Researcher: The target is a bacterial 4-vinyl reductase (4VR) domain-containing protein: MSQEKKIEFEVDRRFDPVKSRHFLNGVCTVLHCHHYATLYSQLALDAVNFNGADHLVEASEDTFYEVLNSYYLNKGATTAEEKVEIARQYWQAVGMGLIQFTGVGKFEILAEMEYSHLDEGWLKKWGGSKKPVNLFTVGFVAAVAALVNEKPVRSFRVTETKSLVCGDEKSEFKGVAA

The starting minibinder is: GLSVLTIRINKKDVDPDDFLKALFKSAMIAIISSDDDDDSFLFIELDDDDDEMTIRVYSDDPDDPIFQFFKDFFKRYQ

Predicted complex (target, then binder):
């Protein structure tokens, strides 16, 4: 009997010192520290009259959709289970947090995080928030939902429904097909 | 002392939505250079006026890669 295939996200990091660019598996990407992610989320949320939050969520979705899709194609990941497990390991590998996908389907995605780098940075800098602030993970979950369902970006609308910065035990994300 | 970087976006010349789209897209590809325990002072203020959007970036280390990212990005609009 063959052993069950182990699903792993392989990491090949390269730093270009001339342009100060990180590459993860050949794609230029950003390994955010909590200062960086926190500041961009705060700026986006403060830009209420200019759709700042939507713009950051869309930038996040586009970026992580491209990164994950490129990896899935290169490694032959085809099943939902493979794609979700790779996405989970990717989020951890880039330091954004320990995400778990608790529901994955054609019309819905559910995710949660007990530990979030952005929310930790927010709590350290401002102490808390009345509303969820993790716009990067909202975009990331939307990208995963679309890719698992073989759909383009903007196929799912994701909301952060509970948040560590709001005092909840976990941050929670719910996406529904748009 | 603090270093301050300021950009004033005249709403008649540049749509603030387009500015922010470009900023966040560029931020996704910018380098992260600091760790979690960095004590550097870095924060951002946004001021929205009828005629202008103003963004100020404050840092106690002007060589900080994040501060330099904003400095380089803001040059596109000066």
């Amino acid at each position: 009997m063959s052993q069950e295939k182990k699903i792993e996200f392989e990491v090949d990091r390269r730093f270009d010192p001339v342009k100060s660019r990180h590459f993860l598996n050949g794609v230029c990407t950003v390994l955010h520290c909590h200062h960086y992610a926190t500041l961009y989320s705060q700026l986006a949320l403060d830009a209420v009259n200019f759709n700042g939050a939507d713009h950051l969520v869309e930038a996040s979705e586009d970026t992580f959709y491209e990164v994950l899709n490129s990896y899935y194609l290169n490694k032959g990941a085809t099943t939902a289970e493979e794609k979700v497990e790779i996405a989970r390991q990717y989020w951890q590998a880039v330091g954004m947090g320990l995400i778990q996908f608790t529901g994955v389907g054609k019309f819905e995605i559910l995710a949660e995080m007990e530990y979030s780098h952005l929310d930790e940075g927010w709590l350290k800098k401002w102490g808390g928030s009345k509303k969820p602030v993790n716009l990067f993970t909202v975009g990331f979950v939307a990208a995963v939902a679309a890719l698992v369902n073989e759909k383009p970006v903007r196929s799912f609308r994701v909301t952060e429904t509970k948040s560590l910065v709001c005092g909840d035990e976990k941050s929670e994300f719910k996406g529904v097909a748009a | 002392g603090l270093s301050v970087l300021t950009i004033r976006i005249n709403k008649k010349d540049v749509d603030p939505d387009d500015f922010l789209k470009a900023l966040f897209k560029s931020a996704m590809i910018a380098i992260i250079s600091s760790d979690d325990d960095d004590d550097s002072f870095l924060f951002i203020e946004l001021d929205d006026d009828d005629d202008e959007m103003t963004i100020r970036v404050y840092s106690d280390d002007p060589d900080d890669p994040i501060f330099q990212f904003f400095k380089d990005f803001f040059k596109r609009y000066q």

Modeller: All structures and outcomes here are computed, not measured.

Researcher: Binder loop residue S34 grazes target C33, and strand residue L46 rests on target L43 and A47. Is predicted binding better after S34T+L46Q?

Modeller: No, it's worse. T34 keeps the light touch, but Q46 loses target A47. A polar amide probably suits this hydrophobic patch less than leucine does.

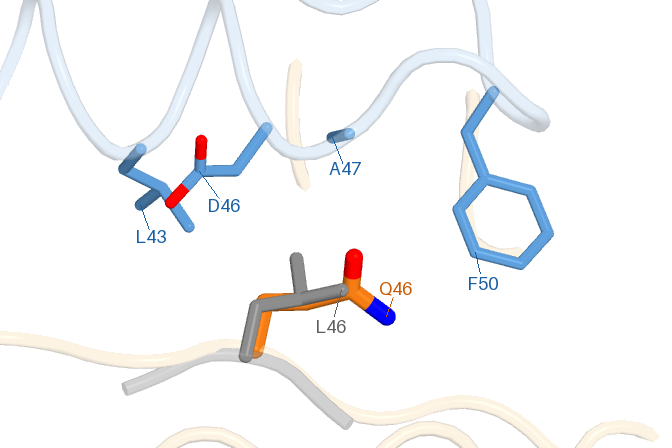
L46Q beside target L43, D46, A47 and F50, with the old side chain gray, the new orange and target residues blue. The close-ups each come from a single predicted structure, whose polar contacts are dashed; the discussion ignores those that don't recur across predictions.

Researcher: I32, in the binder's first helix, brushes target L31, H32 and Y36. How does I32L+L46Q compare with the start?

Modeller: It probably underperforms by a wide margin. The binder shifts, L32 grazes target V30, and Q46 again loses target A47. Either mutation could contribute.

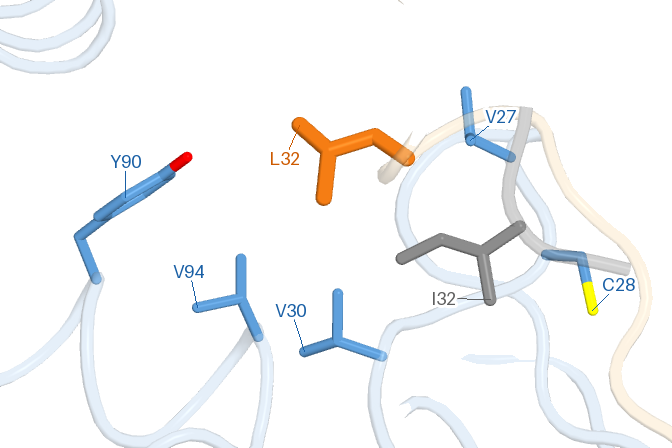
I32L near target C28, V30 and Y90, with the old binder overlaid on the new pose.

Researcher: On that helix, F24 nestles among target Y40, L43, A44, G52, H55 and L56, and M28 against target A59, S60, T63 and F136. Would F24V+M28N+L46I raise or lower binding?

Modeller: Lower it sharply, most likely. No reliable placement emerges, so the new contacts are unknown. Shrinking F24 and making M28 polar plausibly removes two hydrophobic anchors.

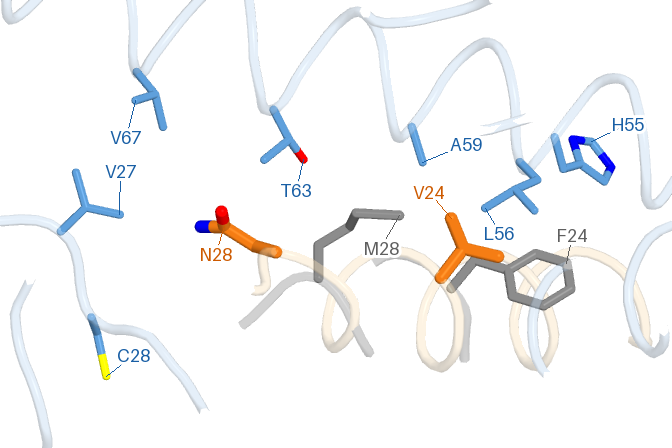
F24V+M28N with target H55, L56, A59 and T63.

Researcher: Binder K25 skims target A59, while binder D37 has no lasting contact. Is binding better after K25H+D37E?

Modeller: Not better; it's predicted to be about unchanged. H25 meets target A59 and hydrogen-bonds to target D62, while E37 stays free. Lost packing on target Y40 may offset the gains. The starting design stays.

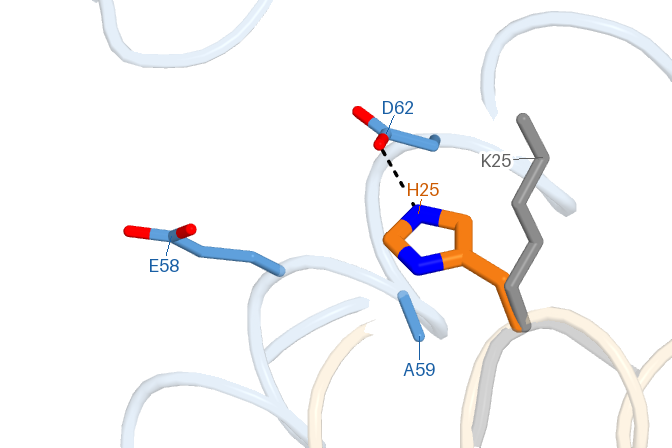
K25H beside target E58, A59 and D62.

Researcher: Binder L20 leans on target F50. Evaluate L20I+F24Q+I32V against the start.

Modeller: It probably falls far short, with no dependable bound structure. As in the other step that replaces F24, losing the ring is a plausible cause, though not isolated.

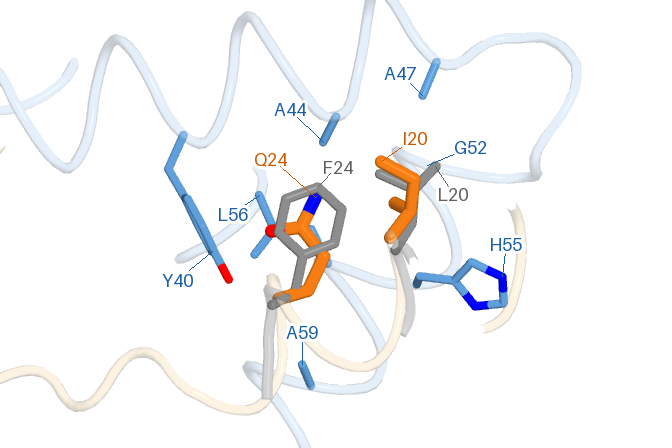
L20I+F24Q with target Y40, A44, H55 and L56.

Researcher: Binder D17 touches target F50 and hydrogen-bonds to target N51 and H55; binder K21 also meets that histidine. Would D17S+L20Y+K21Q raise or lower binding?

Modeller: Lower it greatly, most likely. Y20 reaches target L43, A47 and F50, and Q21 keeps target H55. S17 trades both hydrogen bonds for one to the backbone of target F50, which may be the costly part.

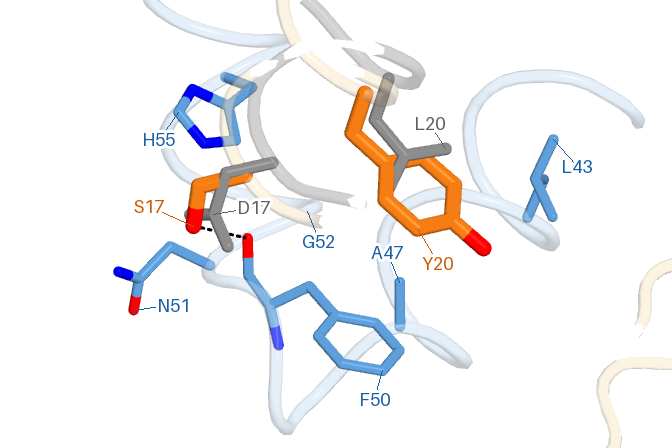
D17S+L20Y near target L43, A47, F50, N51 and H55.

Researcher: Binder D38 makes a backbone hydrogen bond to target H35, and F41 has no steady partner. Binder L42 touches target L39 and makes a backbone bond to target K125. Is binding better after D38S+F41E+L42A?

Modeller: Better, yes, by prediction, making this the best design so far. E41 forms a salt bridge with target K125, A42 keeps just the backbone bond, and S38 lets go. The charge pair may outweigh the lost contacts, but the three mutations share the credit.

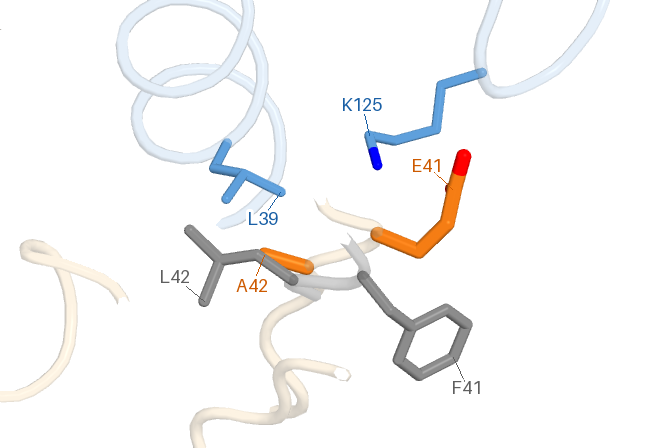
F41E+L42A beside target L39 and K125.

Researcher: Binder K21 lies on target H55, and L23 grazes target L43. How does K21R+L23M compare with that new design?

Modeller: It probably matches it, and isn't kept. R21 retains the histidine contact, and M23 settles against target L43. Both swaps preserve the chemistry, which may be why little changes.

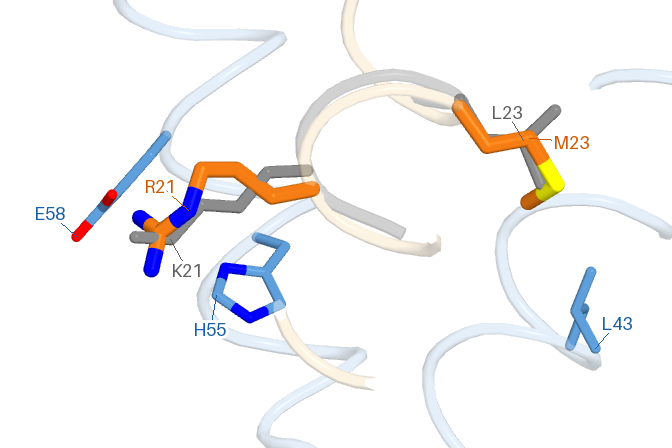
K21R+L23M near target L43, H55 and E58.

Researcher: Binder L20 sits on target F50, and K25 brushes target A59 and D62. Would L20F+K25G raise or lower binding?

Modeller: Neither, most likely, so neither carries forward. F20 adds target L43 and A47, while G25 skims target A59. Glycine's cost to a helix might cancel the extra packing. A ring seems tolerable here, so bulk alone hardly explains the earlier L20Y step.

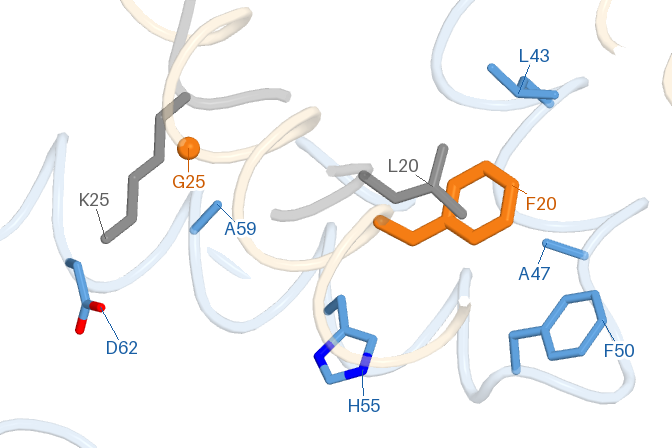
L20F+K25G near target L43, A47, F50 and A59.

Researcher: Binder I31 now grazes target S20, and binder I32 rests on target H22 and L31. Is binding better after I31M+I32L?

Modeller: Yes, it's predicted to be better, and both are kept. The binder repositions, with M31 against target Y36, A37, Y40 and F136, and L32 lightly meeting target C28, T29, V30 and T63. Flexible methionine may fit this aromatic patch better than branched isoleucine, though L32 could help the shift.

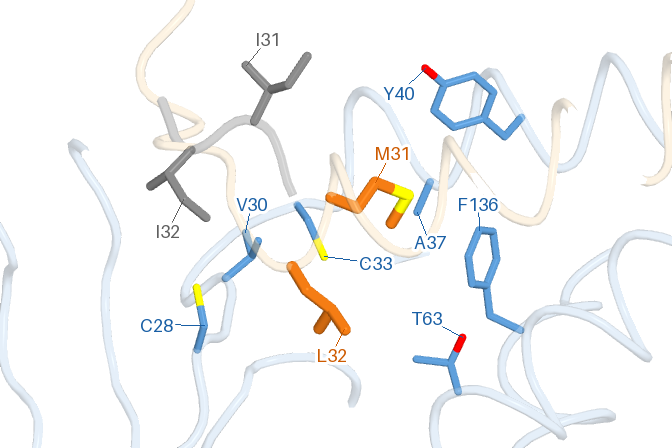
I31M+I32L near target V30, A37, Y40 and F136, with the old binder overlaid on the new pose.

Researcher: Binder loop residue D35 brushes target H22, and binder L46 covers target L43, D46 and A47. Evaluate D35P+L46Q against the best design so far.

Modeller: It probably underperforms badly. P35 has no stable contact, and Q46 retains only target L43. This again suggests that the patch prefers a nonpolar partner, although proline may also hurt.

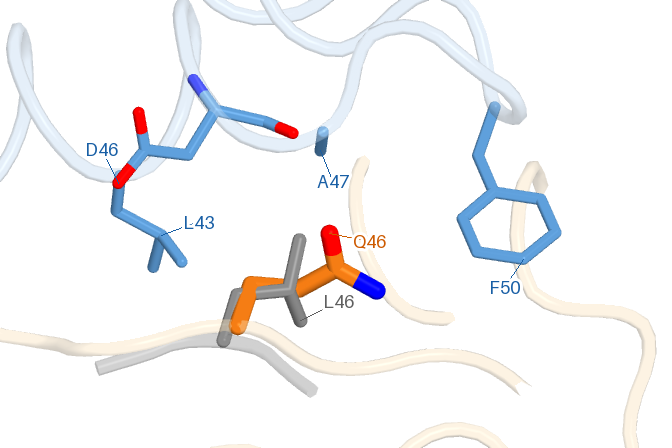
L46Q beside target L43, D46, A47 and F50.

Researcher: Binder A30, in the first helix, currently has no steady contact. Would A30F+D35P raise or lower binding?

Modeller: Lower it, most likely. Neither new residue engages the target, so the contacts don't explain the drop.

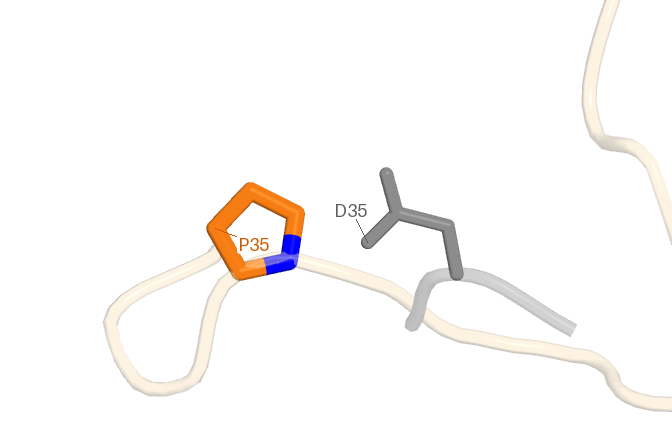
D35P, with the old binder overlaid on the new pose and no target residue near enough to draw.

Researcher: Binder K11 rests on target F50, and L32 has those light contacts around target V30 and T63. Is binding better after K11Y+L32M?

Modeller: Not better; modelled binding is about the same, and the pair is dropped. Y11 keeps target F50. M32 also reaches target F64, V67 and Y90, perhaps too loosely to matter.

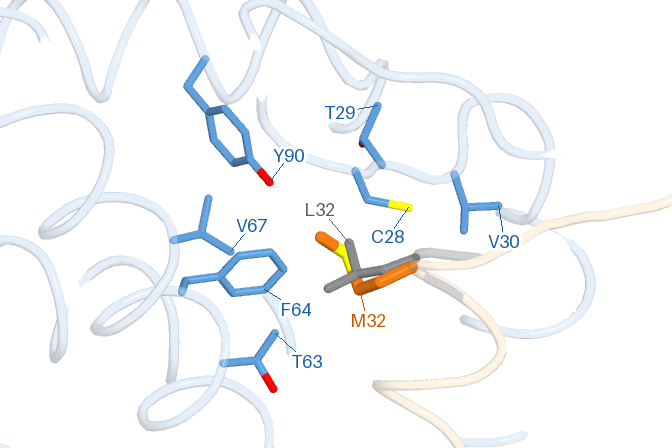
L32M near target V30, T63, F64, V67 and Y90.

Researcher: Binder F24 sits among target L43, A44, G52, H55 and L56. Binder D48 hydrogen-bonds to target N49 and touches target F50. How does F24I+D48E compare?

Modeller: It probably does far worse than the best design so far. E48 preserves both contacts, but I24 loses target L43, and several contacts elsewhere disappear. Isoleucine likely underfills the ring's pocket, so hydrophobicity alone seems insufficient.

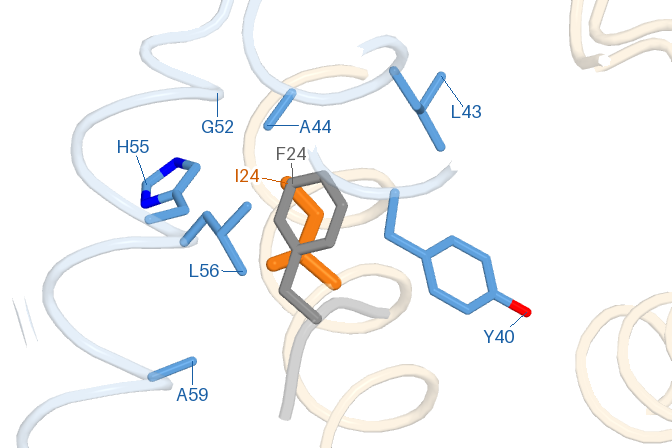
F24I among target L43, A44, G52, H55 and L56.

Researcher: In the binder's second helix, P65 skims target Y36 and I66 presses against it. Would P65Y+I66F raise or lower binding?

Modeller: Raise it, most likely, and both carry forward. Y65 lies against target Y36, F66 spans target Y36, L39 and Y40, and binder S40 gains a hydrogen bond to target Y36. The two rings plausibly cover this tyrosine-rich surface more fully.

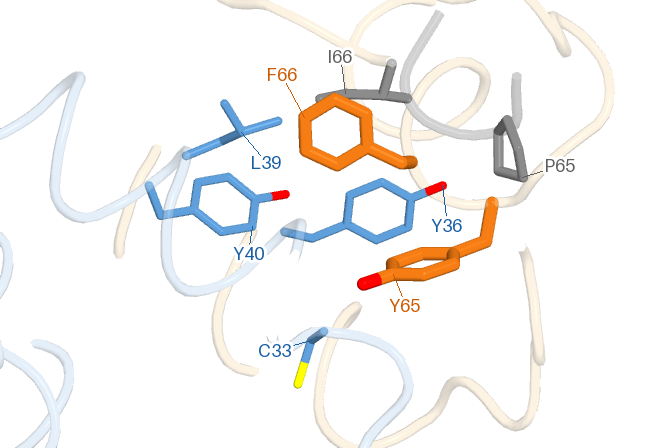
P65Y+I66F beside target Y36, L39 and Y40.

Researcher: Binder D17 still engages target F50, N51 and H55, D35 grazes target H32, and L46 covers target L43 and A47. Is binding better after D17N+D35P+L46Q?

Modeller: No, the prediction is worse. N17 keeps its hydrogen bonds, and P35 brushes target R21 and V30. Q46 meets target L43, D46 and A47, even bonding to that alanine's backbone. Burying an amide may cost more than this repays, and binder S40 and A42 lose their hydrogen bonds too.

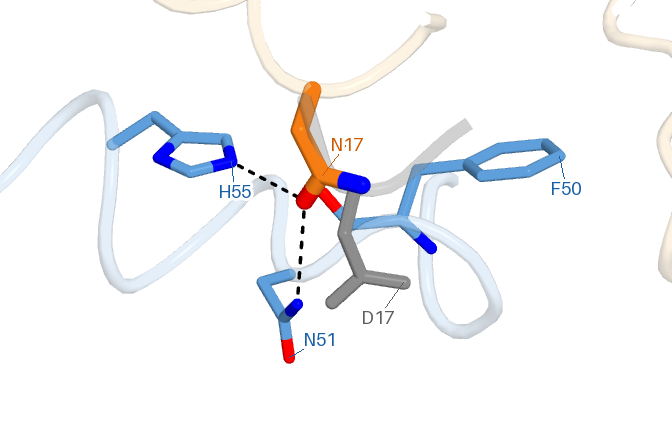
D17N beside target F50, N51 and H55.

Researcher: Binder D36 and A42 make backbone hydrogen bonds to target H32 and K125, respectively, and S38 grazes target Y36. Evaluate D36S+S38D+A42I against the best design so far.

Modeller: It probably underperforms. I42 adds target L39, but S36 loses its backbone bond, D38 finds no partner, and binder S40 and Y65 lose their hold on target Y36. Disturbing the loop may outweigh the added packing.

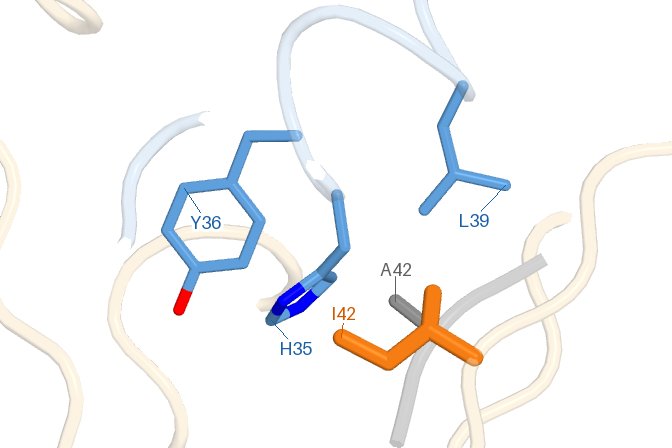
A42I near target H35, Y36 and L39.

Researcher: Which design comes out best overall?

Modeller: The one carrying I31M+I32L+D38S+F41E+L42A+P65Y+I66F, predicted to bind far better than the start, with a confidently modelled interface: GLSVLTIRINKKDVDPDDFLKALFKSAMIAMLSSDDDSDSEAFIELDDDDDEMTIRVYSDDPDDYFFQFFKDFFKRYQ

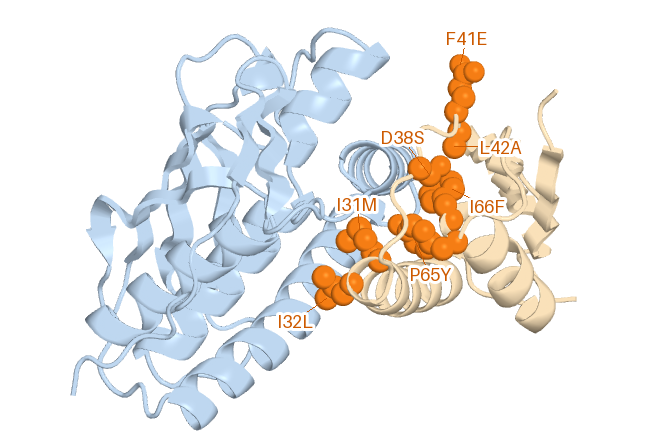
The final complex, with the target pale blue, the binder pale orange and side chains that differ from the start as orange spheres.

Researcher: What does this target want from a binder?

Modeller: The predictions favor a helix with phenylalanine at 24 in the pocket around target L43 and L56, and methionines at 28 and 31 meeting target F136, alongside leucine at 32. Binder 17 seems to want a side chain that hydrogen-bonds to both target N51 and H55, while binder 11, 16, 20, 48 and 53 surround target F50.

In and beside the strand, they favor hydrophobic binder I44 and L46 over target L43, backbone bonds to target Q42 and K125, and glutamate at 41 near that lysine, although its salt bridge isn't among the final contacts. On the second helix, they favor aromatics at 65, 66, 69 and 70 over target Y36 and Y40.

They argue against smaller residues at binder 24, glutamine at 46 and proline at 35. Every step containing one lowers predicted binding, though always alongside other mutations, so each preference remains an inference.